A tryptophan in a loop near the amino terminus of the target, a minor capsid protein, was the most distinctive residue of the site. An aspartate and an arginine shared its loop, and a helix and strands lay nearby. The binder was an antibody Fv. All structures and effects on binding described here were computed, and none was measured.

Target sequence: MAVFPDIRWPIYPIQESTPDISYKGQVENMTLITRKKTTKARRTYSVGYKLPTADYYKLRAFYDEVNCSGVFDWVHPETRETLNVRFADQLDFAANDYGVWMGTVKLQEV

Starting Fv: VH: EVQLVESGGGLVQPGGSLRLSCAASGFSIYDDAIHWVRQAPGKGLEWVAYISTRNRYTSYADSVKGRFTISADTSKNTAYLQMNSLRAEDTAVYYCAREPKGYDVDLVNVLDYWGQGTLVTVSS VL: DIQMTQSPSSLSASVGDRVTITCRASQSIDDELAWYQQKPGKAPKLLIYSASRLRSGVPSRFSGSRSGTDFTLTISSLQPEDFATYYCQQKDLSNIVTFGQGTKVEIK

Numbering runs sequentially along each chain, without an antibody scheme. Fv residues are marked heavy or light, and all others belong to the target. Each mutant was compared with the baseline, the best design up to that point.

The first mutant had glutamine in place of heavy Asp31 and leucine in place of heavy Lys101. Both original residues had packed against Trp9 and hydrogen-bonded to it through their backbones, and the lysine had formed a salt bridge with Asp6. Predicted affinity fell. The Fv could not be placed reliably, perhaps because leucine cannot pair with Asp6, although neither mutation was isolated.

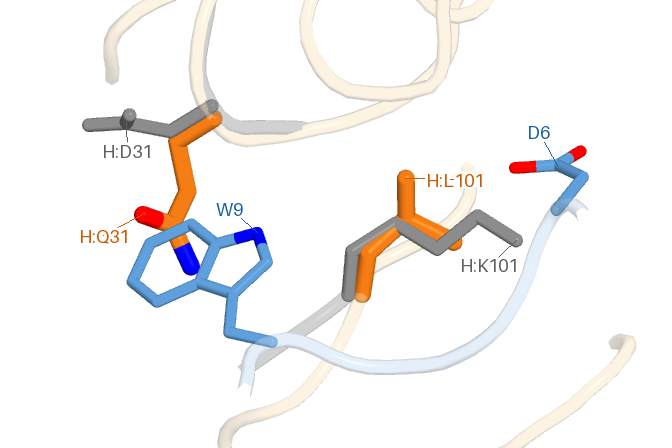
Leucine in place of heavy Lys101 and glutamine in place of heavy Asp31 are overlaid on the baseline pose near Asp6 and Trp9, with old side chains gray, new ones orange and target residues blue. Only one of the repeated predictions is pictured each time, with dashes for its possible hydrogen bonds; the description keeps to bonds found in a majority of the models.

Glutamine in place of heavy Tyr30, valine in place of heavy Asp31 and histidine in place of heavy Arg56 came next. The tyrosine had rested on Arg80, the aspartate on Trp9, and the arginine on Val75 while hydrogen-bonding to Thr82. The set was expected to reduce affinity. Its pose was too uncertain to suggest which mutation mattered.

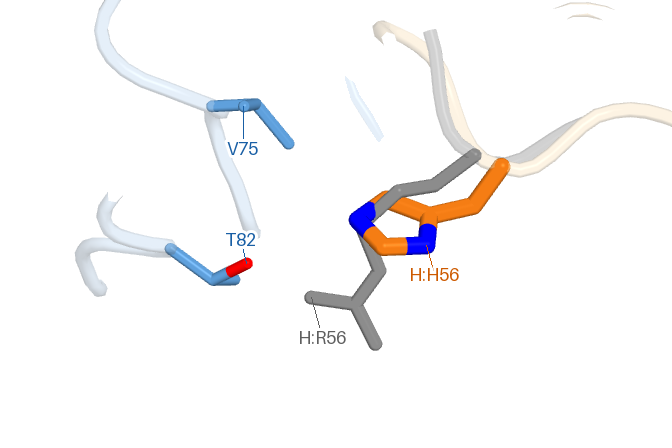
Histidine in place of heavy Arg56 is shown with Val75 and Thr82.

Another mutant combined leucine in place of heavy Tyr30, which had lain against Arg80, with tryptophan in place of light Glu32, which had touched Ala54. Predicted affinity rose, and this became the baseline. The leucine found no steady partner, but the tryptophan covered Thr53, Ala54 and Tyr57. A broad aromatic ring plausibly suited that helical surface better than a carboxylate, though the gain belonged to the pair.

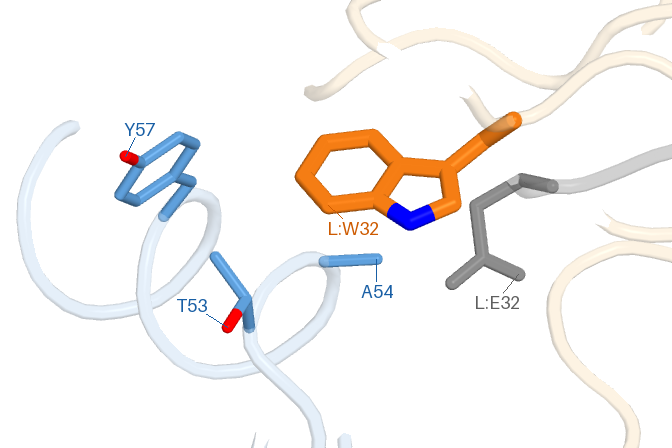
Tryptophan in place of light Glu32 is shown with Thr53, Ala54 and Tyr57.

Aspartate was then put in place of heavy Asn109, a CDR-H3 residue that had only grazed Ala54 and Lys58. The result was a predicted gain, and the mutation was carried forward. The aspartate formed a salt bridge with Lys58, which probably outweighed its proximity to the like-charged Asp55.

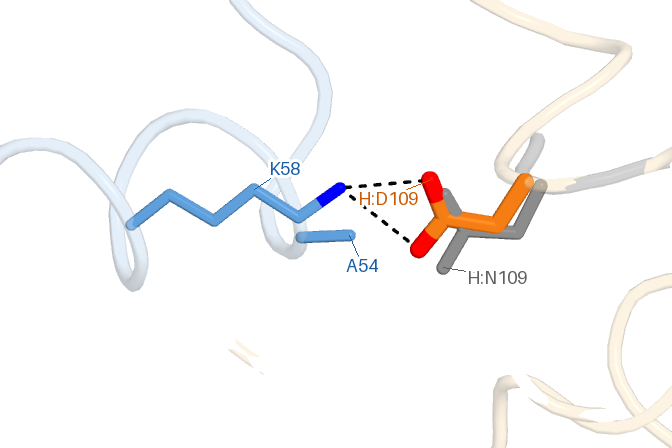
Aspartate in place of heavy Asn109 is shown with Ala54 and Lys58.

Asparagine in place of heavy Asp31 was paired with leucine in place of heavy Asp104. The former aspartate had leaned on Trp9, and the latter's backbone had bonded to Arg8. Predicted affinity dropped. Both contacts survived, and although light Trp32 slipped off Tyr57, the cause remained unclear.

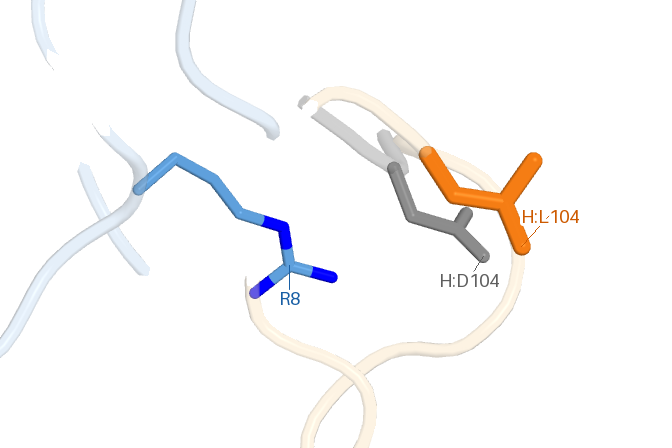
Leucine in place of heavy Asp104 is shown with Arg8.

A triple mutant carried lysine in place of heavy Arg54, aspartate in place of heavy Arg56 and phenylalanine in place of heavy Asp109. Between them, the arginines had contacted Trp9, Val75, Arg80 and Thr82, while the aspartate had paired with Lys58. A large predicted loss followed, with no dependable pose. Removing the salt bridge while disturbing CDR-H2 may have undermined both regions at once.

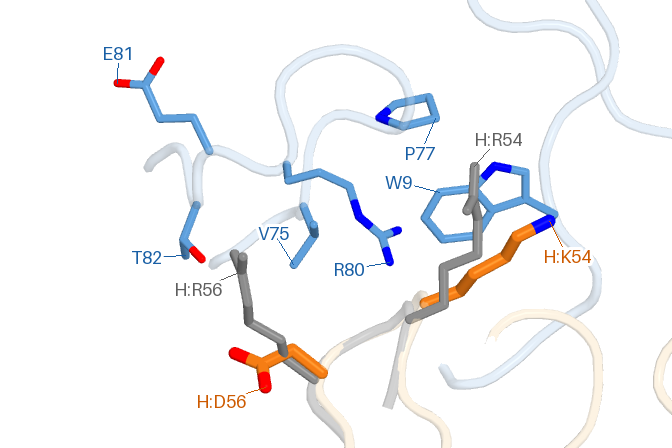
Lysine in place of heavy Arg54 and aspartate in place of heavy Arg56 are shown with Trp9, Val75, Pro77, Arg80, Glu81 and Thr82.

Tyrosine in place of heavy Leu30, which now brushed Trp9, restored the starting residue. This was expected to reduce affinity, even though the tyrosine packed against Arg80 and hydrogen-bonded to it. Leucine was thus preferred here, for reasons the contacts did not reveal.

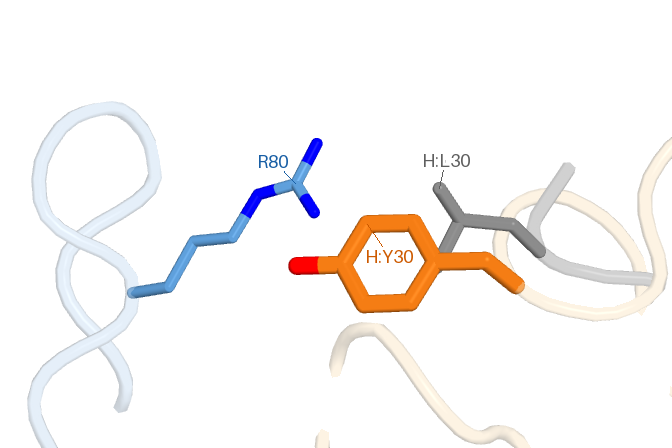
Tyrosine in place of heavy Leu30 is shown with Arg80.

Leucine in place of heavy Asp104 and aspartate in place of heavy Leu107 exchanged two residues whose backbones had bonded to Arg8. Predicted affinity fell sharply. Both new residues merely skimmed Arg8, and heavy Tyr103 lost its hold on Trp9, Pro10 and Ile11. The original side chains may have shaped CDR-H3 so that its backbone could meet the target.

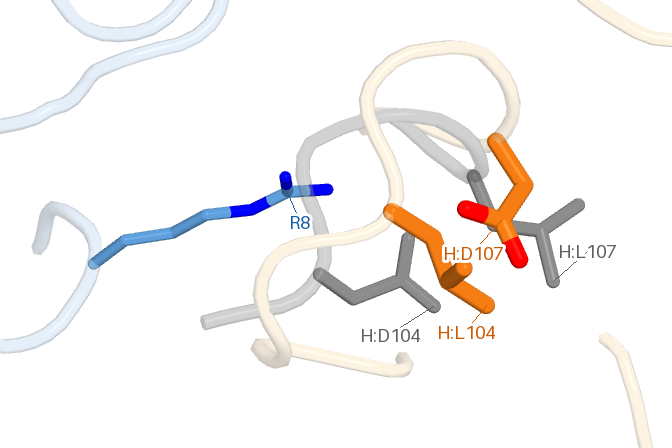
Leucine in place of heavy Asp104 and aspartate in place of heavy Leu107 are shown with Arg8.

The next mutant had arginine in place of heavy Lys101, threonine in place of heavy Val108 and glycine in place of light Asp92. The old residues had, respectively, paired with Asp6, packed against Pro52 and grazed Lys58. The predicted loss was large. The arginine kept the salt bridge and reached Trp9 and Arg80, but the threonine left Pro52 for the edge of Trp9, and the glycine brushed Arg8 and Pro52. These new neighbors suggested that the whole Fv had shifted.

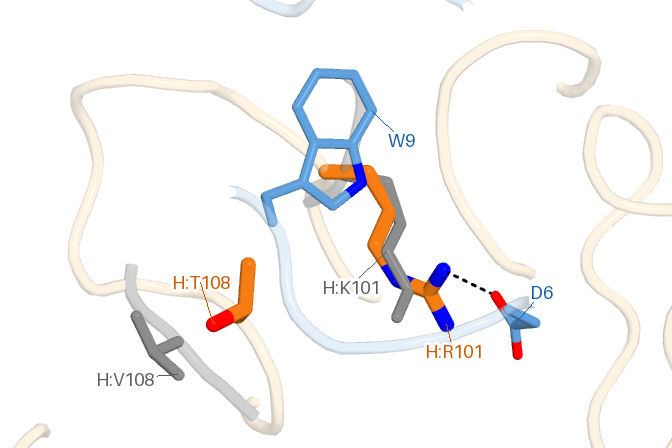
Arginine in place of heavy Lys101 and threonine in place of heavy Val108 are shown with Asp6 and Trp9, with the baseline overlaid on the new pose.

Phenylalanine in place of heavy Tyr57 removed the hydroxyl from a ring that had lain against Pro5 and Asp6. Predicted affinity declined. The ring now touched Val3 and Asp6, so the hydroxyl may have helped to position it.

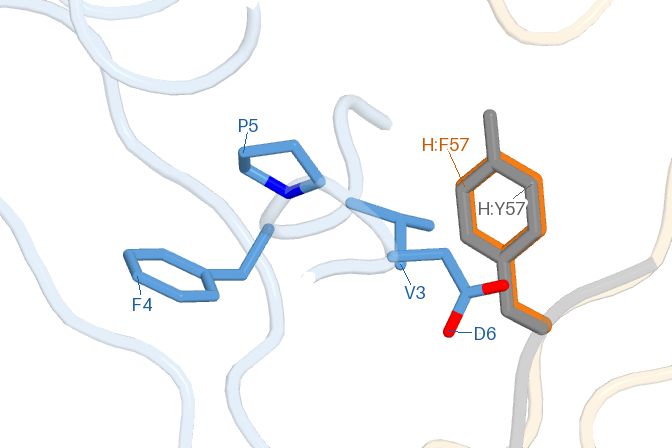
Phenylalanine in place of heavy Tyr57 is shown with Val3, Phe4, Pro5 and Asp6.

Glycine was tried in place of heavy Asp109, the salt-bridge partner of Lys58. This mutation was expected to reduce affinity greatly. Glycine made no lasting contact, which supported the value of the charge pair, although added loop flexibility could also have contributed.

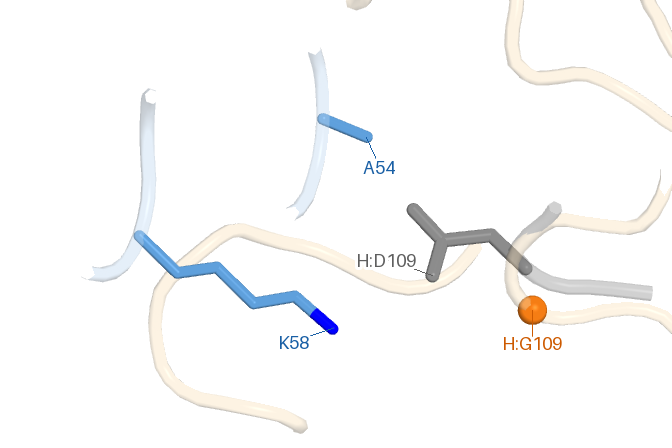
Glycine in place of heavy Asp109 is shown with Ala54 and Lys58.

Proline in place of heavy Tyr50 replaced a side chain that had packed against Asp6 and hydrogen-bonded to it. A predicted loss resulted. Proline had no stable contact with the target, presumably because it lacks tyrosine's reach and hydroxyl.

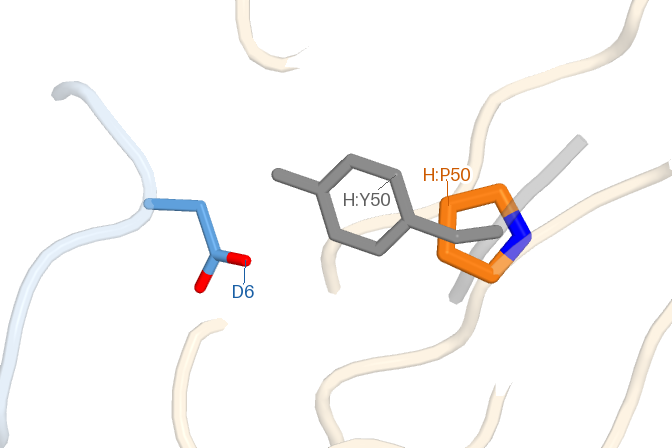
Proline in place of heavy Tyr50 is shown with Asp6.

Aspartates were put in place of heavy Pro100, at the fringe of Arg8, and light Asn95, which had hydrogen-bonded to Lys58. Predicted affinity fell. Heavy Asp100 still only grazed Arg8, while light Asp95 formed a salt bridge with Lys58. A second acid may have offered that lysine little, or the proline may have been bracing CDR-H3.

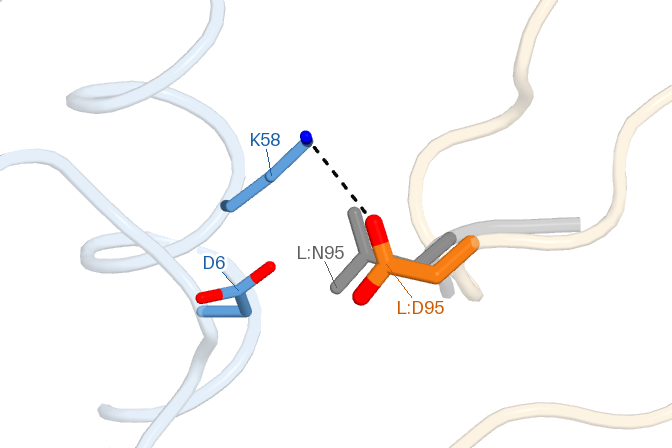
Aspartate in place of light Asn95 is shown with Asp6 and Lys58.

Leucine in place of heavy Arg54 was combined with arginine in place of heavy Lys101 and serine in place of heavy Val105. The old arginine had touched Trp9 and bonded through its backbone to the like-charged Arg80, the lysine had paired with Asp6, and the valine had rested on Pro52. Together the mutations were expected to enhance affinity, and they were kept. The leucine packed against Trp9 and Pro77 and retained the backbone bond, probably while easing repulsion from Arg80. The new arginine held Asp6, lay along Arg8 and made a backbone bond with Trp9, and the serine's backbone bonded to Arg8. No mutation could be credited alone, and the same arginine had earlier appeared in a large predicted loss.

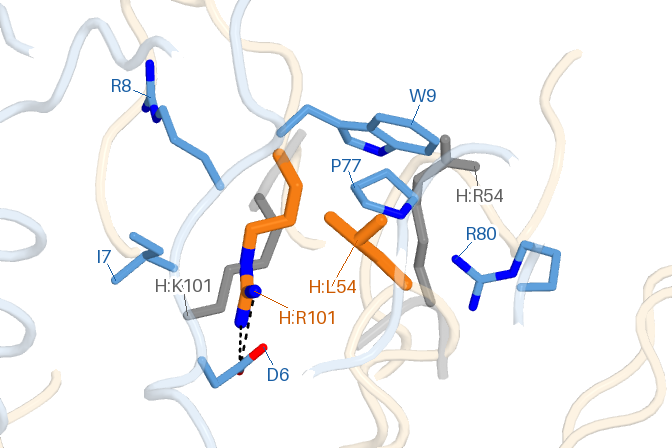
Leucine in place of heavy Arg54 and arginine in place of heavy Lys101 are shown with Asp6, Ile7, Arg8, Trp9, Pro77 and Arg80.

This mutant was the best overall, with a confidently modelled interface and a large predicted gain over the start. It carried heavy Leu30, Leu54, Arg101, Ser105 and Asp109, together with light Trp32.

Final Fv: VH: EVQLVESGGGLVQPGGSLRLSCAASGFSILDDAIHWVRQAPGKGLEWVAYISTLNRYTSYADSVKGRFTISADTSKNTAYLQMNSLRAEDTAVYYCAREPRGYDSDLVDVLDYWGQGTLVTVSS VL: DIQMTQSPSSLSASVGDRVTITCRASQSIDDWLAWYQQKPGKAPKLLIYSASRLRSGVPSRFSGSRSGTDFTLTISSLQPEDFATYYCQQKDLSNIVTFGQGTKVEIK

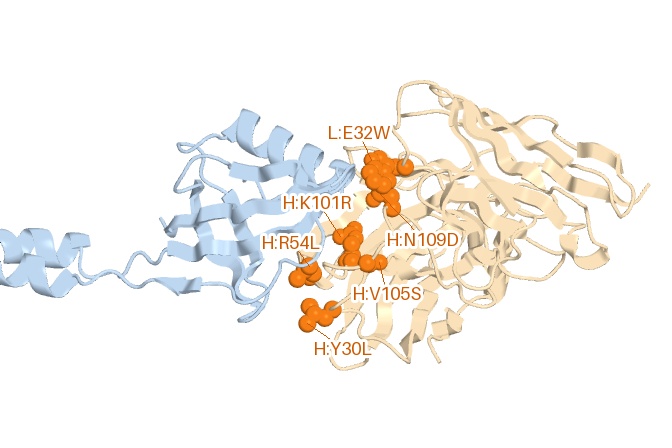
The final complex is shown with the target pale blue, the Fv pale orange and the side chains that differ from the start as orange spheres.

The predictions favored a binder that surrounded the loop from Asp6 to Trp9. Asp6 was best met by tyrosines at heavy positions 50 and 57 and a positive side chain at heavy 101, Arg8 by the CDR-H3 backbone, and Trp9 by leucines at heavy 30 and 54. Heavy Arg56 covered Val75 and Thr82, and heavy Val108 supplied a nonpolar surface for Pro52. On the helix, the favored designs had a large aromatic residue at light 32 and an acid at heavy 109. That acid had the clearest support from single mutations, although its salt bridge with Lys58 was absent from the final model. The predictions argued against removing it, replacing the tyrosines around Asp6, restoring tyrosine at heavy 30 or exchanging the acidic and nonpolar residues at heavy 104 and 107. An added hydrogen bond or salt bridge did not by itself ensure a predicted gain.